The target is a bacterial alpha/beta hydrolase.

Target sequence: MFRKLLLALMLAALAVPEARAQPQEETVVLLHGLIRSHRSMAKMERALQQAGYRTCNIGYPSRRHTVGVLAREHILPEIESCAPEGPVHFVTHSLGGILVRVLAEEGQLPRMGRVVMLGPPNQGSEVVDAVGSWWLFGKLNGPAGGELGTGPDSVPNTLGPATFEVGVIAGTRSINWINSSLIDGRDDGKVSVERARLEGMQDFIEVPSTHTFMMRSGRVIRQALHFLEAGQFDRGES

Starting binder sequence: SRFFNDVYNFLRGEFFIPYEDQQPDEEDREEFRADARDVLRDLIEDFENDPNSDSEEIQEYLEDLRRLLRQLRQ

Here is the predicted structure of the unmutated complex.
Amino acid sequence: MFRKLLLALMLAALAVPEARAQPQEETVVLLHGLIRSHRSMAKMERALQQAGYRTCNIGYPSRRHTVGVLAREHILPEIESCAPEGPVHFVTHSLGGILVRVLAEEGQLPRMGRVVMLGPPNQGSEVVDAVGSWWLFGKLNGPAGGELGTGPDSVPNTLGPATFEVGVIAGTRSINWINSSLIDGRDDGKVSVERARLEGMQDFIEVPSTHTFMMRSGRVIRQALHFLEAGQFDRGES
Amino acid sequence: SRFFNDVYNFLRGEFFIPYEDQQPDEEDREEFRADARDVLRDLIEDFENDPNSDSEEIQEYLEDLRRLLRQLRQ
Repeated sequence: MFRKLLLALMLAALAVPEARAQPQEETVVLLHGLIRSHRSMAKMERALQQAGYRTCNIGYPSRRHTVGVLAREHILPEIESCAPEGPVHFVTHSLGGILVRVLAEEGQLPRMGRVVMLGPPNQGSEVVDAVGSWWLFGKLNGPAGGELGTGPDSVPNTLGPATFEVGVIAGTRSINWINSSLIDGRDDGKVSVERARLEGMQDFIEVPSTHTFMMRSGRVIRQALHFLEAGQFDRGES
Repeated sequence: SRFFNDVYNFLRGEFFIPYEDQQPDEEDREEFRADARDVLRDLIEDFENDPNSDSEEIQEYLEDLRRLLRQLRQ
């Protein structure tokens, strides 16, 4: 009697899955936006690590080079060094999403997993149209900032639709992408929301967050994690 | 000066949060201030290396930028 009961308790304990502690083999690359640094992505990075991902939080000199140079010469080598194997996911802020689009269109990202873009200027930014020729704008935002207008020759508008699984999160409180305090109050979250859309995207949501701090919002972080796991955003329903 | 105000307002615009329920915490603010200090250091280096760096105009810009950088260190 007792030995059969003890064996049953031991078998029940062995039936509990131990696979929950298995190492995560997937990597998430984090790309900060224009003017910022890898510091801006640190909170998102910690949450991804806590969820079991490896992370590559890449700093790059966003104010110093064109979009193309940043993508090919600063981002791509870091990805190859930090994530040499397995699926490579991305969580990007602002300009960072455009860098992924450049590399993906050029066929440089063969192991792409899922991409979450936070506040991306996928169709350009009207802020750049308004003040892109101002000398201080050029000094603060650099050559890449000047390439993000809404015209047909801007970098975002010369790129094709998404050929990868991407979710876009747009902030509705303020898309303060180029520091709107230097602009005639053309900080319109509605316009930026529309221009965040990307043809071929898997999912799109709006969150009540500012552009500057959206990557630090608990809600945005949870949605990014959910999209990486499920391929769609969590609307909490059904 | 106008230059001082333009740079100050550019940097301050990153702190503008119109909604009380989305105020950044102190870690978020310090990480932003660190990035802002890096921008100011880059600008100071750029003006120091300008071919006309000894002109009165460039020296006034440098004075303004150094003052802003001190303010961000508290």

All structures and effects described here come from computation, and none was measured in an experiment.

The first variant combines D28E and L43E in the binder's helix 2. D28 lies against the target's F213 and forms a salt bridge with its R216, while L43 rests on its K139. Affinity is predicted to drop sharply, and no reliable bound arrangement emerges. Burying a charge in place of leucine may be costly, but the longer acid at 28 could also contribute.

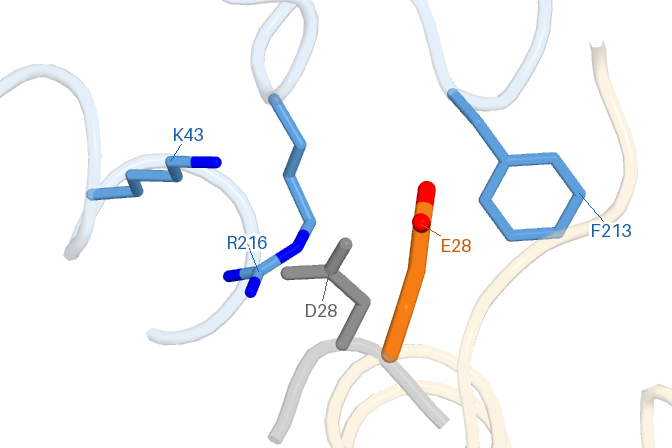
D28E beside the target's K43, F213 and R216, with the old side chain in gray, the new one in orange and target residues in blue. Dashes in these pictures mark polar contacts in a single prediction; the text goes by what most predictions agree on, which may be fewer bonds.

Again from the starting design, D6Y and N9D alter helix 1, where D6 touches the target's W134 and N9 has no consistent partner. The predicted binding outlook is neutral. Y6 reaches the target's L140 as well as W134, and D9 remains unengaged. The binder's F3 and V7 lose hydrophobic contacts, perhaps cancelling the gain.

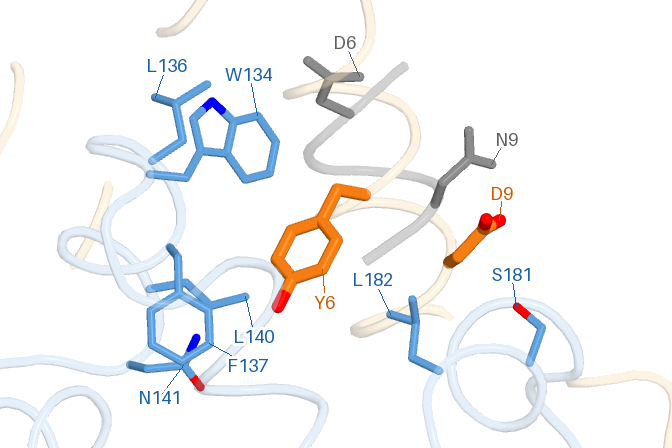
D6Y and N9D near the target's W134, L136 and L140.

D28Y and F32H change D28 together with F32, a helix 2 residue resting against the target's T212 and F213. When introduced into this binder, they have little effect on predicted binding. Y28 still meets the target's F213 and R216 but gives up the salt bridge, while H32 trades its packing for a hydrogen bond to the target's R36. The binder's D25 now pairs with R216, which may compensate. The starting design stays the best.

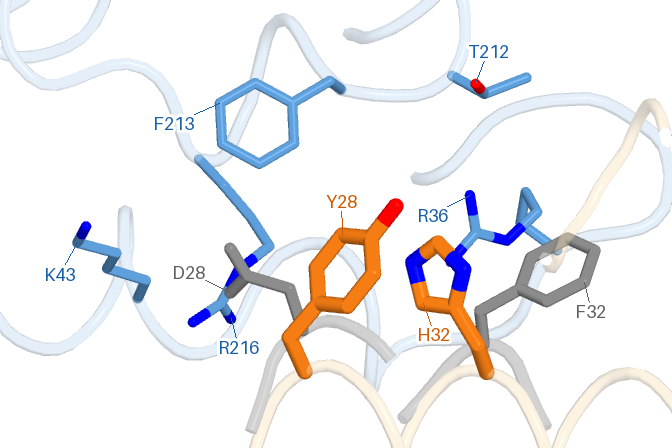
D28Y and F32H among the target's R36, T212, F213 and R216.

D6N removes the charge beside the target's W134, and E27K reverses one in helix 2 that pairs with the target's R46. Introducing them is expected to lower binding. N6 only grazes the target's I178, and the binder's F3, V7 and F10 lose hydrophobic contacts. K27 puts a positive charge near R46, so repulsion is a plausible part of the cost.

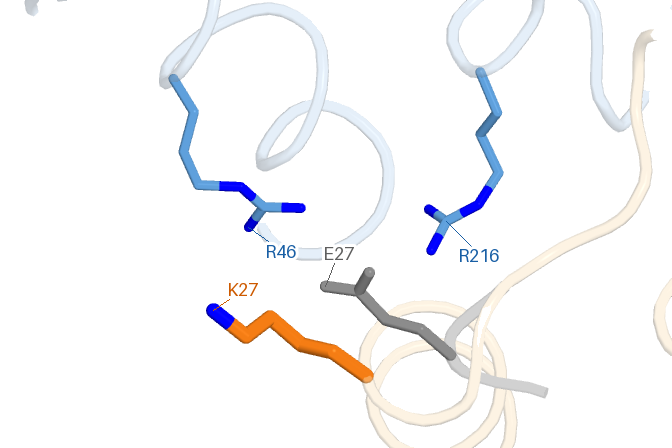
E27K with the target's R46 and R216.

E31Q and F47L both fall in helix 2. E31 lies along the target's R39 and pairs with its R216, while F47 contacts its K139. I'd call this variant a predicted loser for binding. Q31 keeps only a hydrogen bond to R216 in place of the salt bridge, and L47 moves from K139 to the target's W135. Losing the charge or the ring could explain the decline.

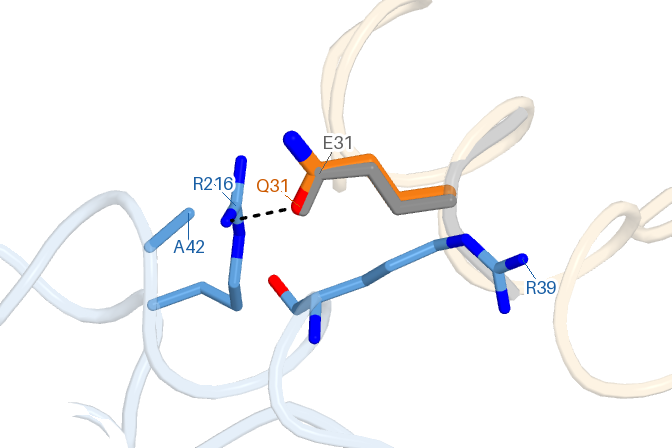
E31Q near the target's R39, A42 and R216.

P18I and E20D sit in the loop between helices 1 and 2, where neither original residue holds a lasting contact. The pair seems to enhance predicted affinity. I18 settles against the target's F213, and D20 touches that ring while hydrogen bonding to the target's S209 and S217. The binder's Y19 also gains contact with the target's I175. Replacing proline may let the loop fit more closely, though the mutations are not tested separately. Both are carried forward in the new best design so far.

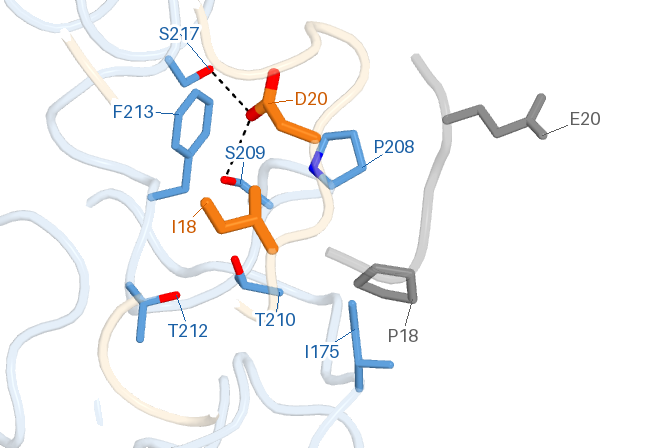
P18I and E20D near the target's S209, F213 and S217, with the old binder laid onto the new pose.

On that background come F15I in helix 1 and L43A in helix 2. F15 lies against the target's I35 and R36, and L43 against its K139 and L140. This variant's computed affinity falls steeply, and it has no dependable docked structure. Both mutations shrink hydrophobic side chains, probably leaving gaps at the interface.

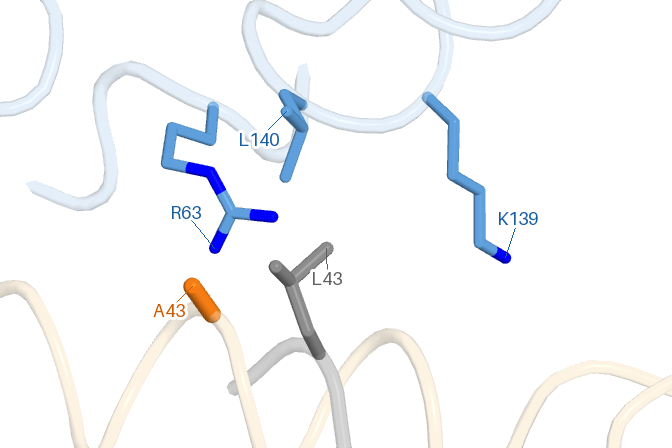
L43A with the target's R63, K139 and L140.

D28K and F47G come next. In the best design so far, D28 pairs with the target's K43 and R216, and F47 touches its W135 and K139. The predicted binding outlook is strongly negative. The binder shifts, and neither new residue keeps a stable contact. Lysine is likely repelled by this basic patch, while glycine removes the ring and may weaken the helix.

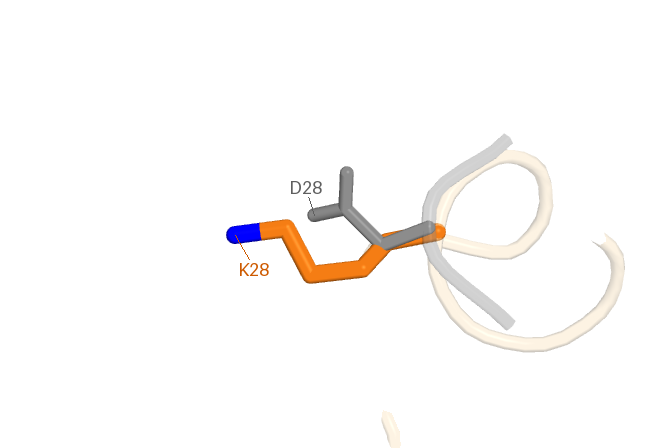
D28K with the old binder laid onto the new pose and no target residue close enough to be drawn.

Y19V changes a loop residue that contacts the target's R173 and I175 and makes a backbone hydrogen bond with its T210. D35E lengthens a helix 2 acid that hydrogen bonds to the target's S37 and pairs with its R39. Together they impair modelled binding. V19 loses the tyrosine's contacts, and E35 switches to the target's R36, keeping the bond to the S37 backbone but not to its side chain. Size and reach seem to matter even when charge is preserved.

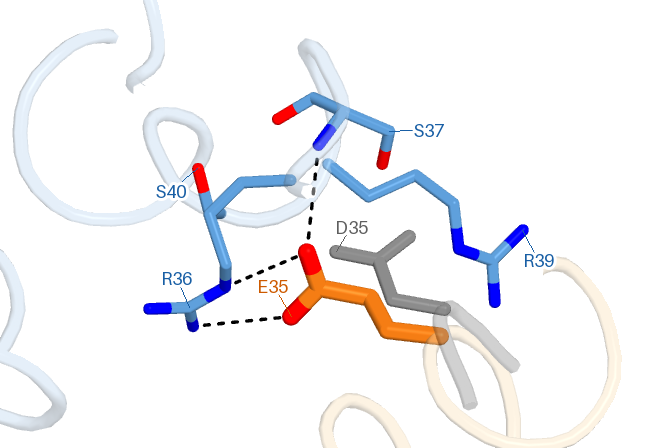
D35E among the target's R36, S37, R39 and S40.

D21R in the loop and E45F in helix 2 replace acids that pair with the target's R219 and R64, respectively. Introducing them is predicted to lower binding greatly. The binder changes position, and neither replacement finds a steady partner. These arginines probably favor the negative charges that were removed.

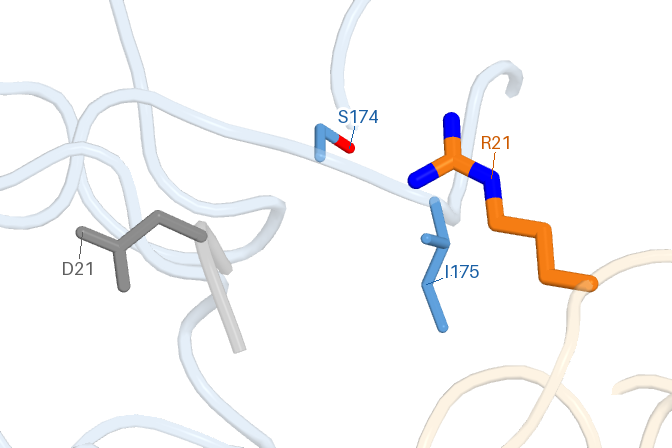
D21R near the target's S174 and I175, with the old binder laid onto the new pose.

G13R adds a side chain in helix 1, where glycine only brushes the target's T212. E31D shortens an acid that now contacts the target's R39 and S40. I'd call this variant a predicted winner for binding. R13 makes only glancing contact with the target's N176 and T212, while D31 stays against R39 and forms a salt bridge with the target's R216. The binder's E27 and F32 gain contacts with the target's K43 and M215, respectively. The shorter acid may seat helix 2 better, and arginine may steady helix 1. Both mutations join the best design so far.

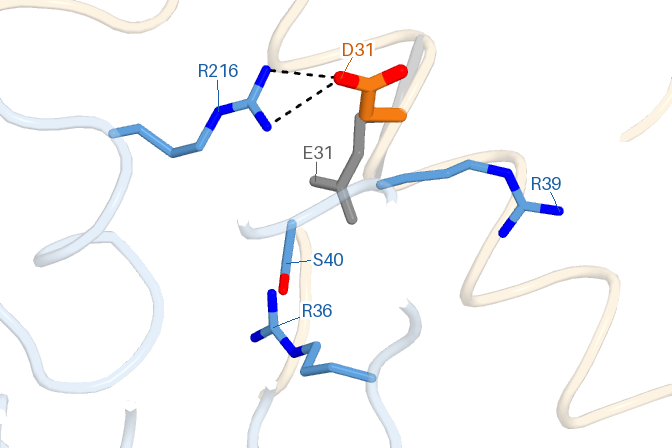
E31D among the target's R36, R39, S40 and R216.

I17M changes a loop residue resting on the target's I175, and D31W replaces the acid now paired with its R216. The combination seems to diminish predicted affinity. M17 loses its hold, and W31 lies against the target's R39 and S40 without a salt bridge. The contacts just gained by the binder's E27 and F32 disappear, suggesting a poorer fit for helix 2.

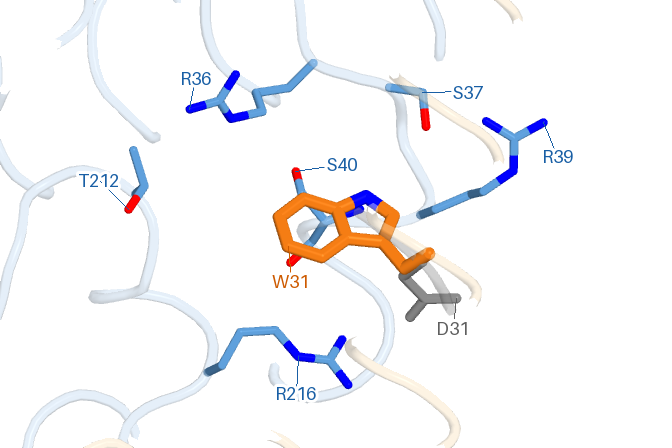
D31W near the target's R39, S40 and R216.

D31W is next combined with Q23F, at a loop position that only skims the target's F213. This variant's predicted affinity decreases markedly. F23 gets no better purchase, and W31 spreads across the target's R39, A42, R46 and R216. Broad contact apparently does not replace the charge pairing, although the contacts do not explain why this variant fares worse than the last.

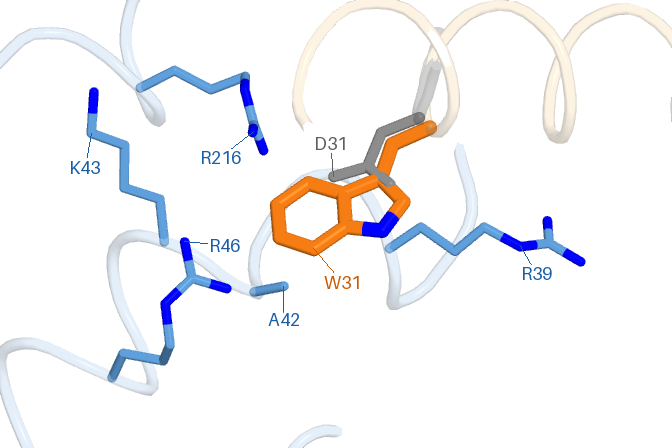
D31W among the target's R39, A42, R46 and R216.

V39L and D46E each lengthen a helix 2 side chain. V39 is at the edge of contact with the target's I35, R63 and L140, and D46 pairs with its R64. The predicted binding outlook is positive. L39 now nestles against I35 and R63, while E46 forms salt bridges with the target's R63, R64 and K139. Extra reach with unchanged chemistry likely closes gaps, though either mutation could supply most of the gain. Both are kept in the best design so far.

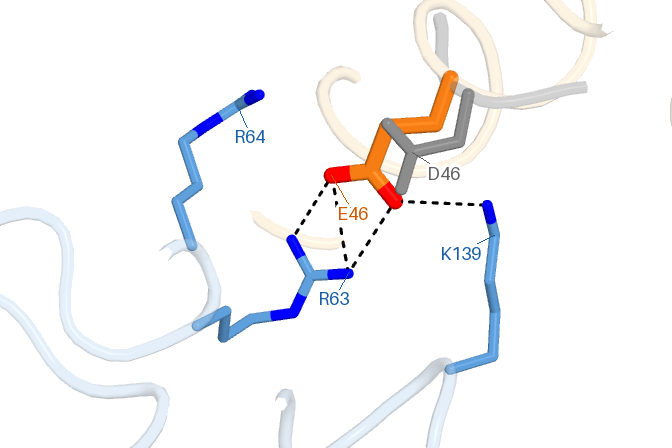
D46E with the target's R63, R64 and K139.

F32Y and F47M alter aromatic residues of helix 2. F32 now contacts the target's R36, F213, M215 and R216, and F47 its W135 and K139. When introduced into this binder, they impair predicted binding. Y32 hydrogen bonds to the backbone of the target's T212 but leaves R36 and M215. M47 keeps only W135, and the binder's E46 loses its bridge to K139. Since histidine at 32 was tolerated in an earlier pairing, the ring at 47 may be the greater loss.

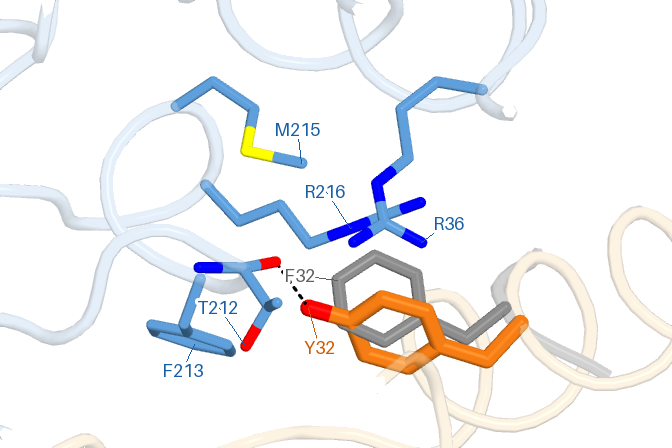
F32Y among the target's R36, T212, F213, M215 and R216.

F15W enlarges the ring lying against the target's I35 and R36, and E27G removes a side chain that touches its K43 and pairs with its R46. Introducing them is expected to lower binding substantially. The binder shifts, W15 has no persistent contact, and G27 merely brushes the target's R216. Tryptophan may not fit the space, while glycine sacrifices a salt bridge and probably some helix stability.

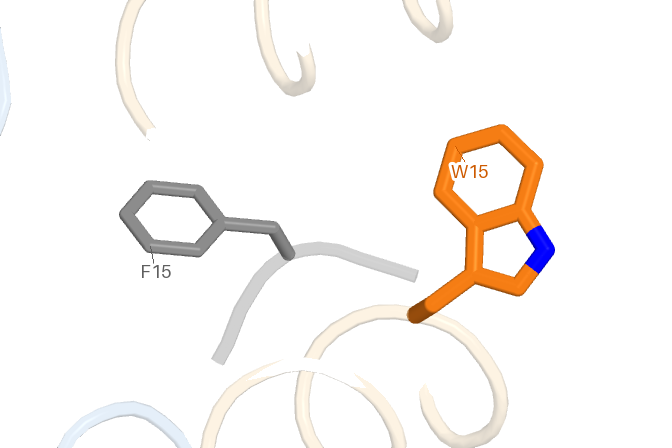
F15W with the old binder laid onto the new pose and no target residue near enough to be drawn.

The best design overall carries G13R, P18I, E20D, E31D, V39L and D46E. It is predicted to bind far better than the start, with a confidently modelled interface.

Final binder sequence: SRFFNDVYNFLRREFFIIYDDQQPDEEDREDFRADARDLLRDLIEEFENDPNSDSEEIQEYLEDLRRLLRQLRQ

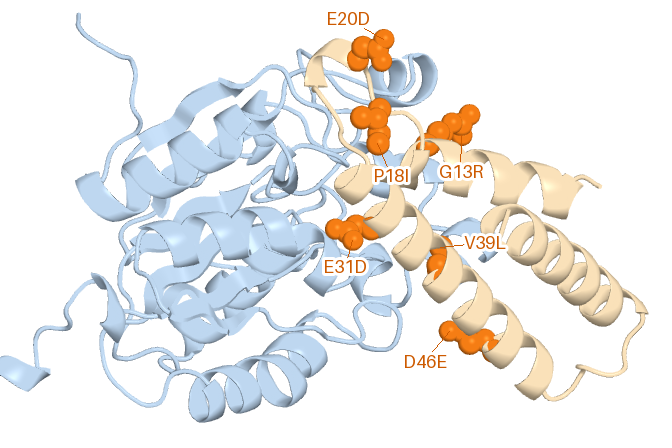
The whole final complex, with the target pale blue, the binder pale orange and side chains that differ from the start as orange spheres.

Because mutations came in pairs, preferences at single positions are inferences. The predictions favor an acidic helix 2 facing the target's basic residues: the binder's E27 toward R46, D28 and D31 toward R216, D35 toward R39 and S37, and D42, E45 and E46 toward R64 and nearby charges. The preferred length depends on the site, with aspartate in the best design at 31 and 35 and glutamate at 46.

They also favor well-fitted hydrophobic side chains: the binder's F15 and L39 against the target's I35, I17 and Y19 against I175, I18 and F32 against F213, and L43 and F47 against K139 and its neighborhood. Binder position 6 tolerates tyrosine, and the variant with tyrosine at 28 and histidine at 32 also holds its ground. The predictions argue against positive charges at binder positions 21, 27 and 28, losing the acid at 31, shrinking or charging L43, and replacing F15 or F47.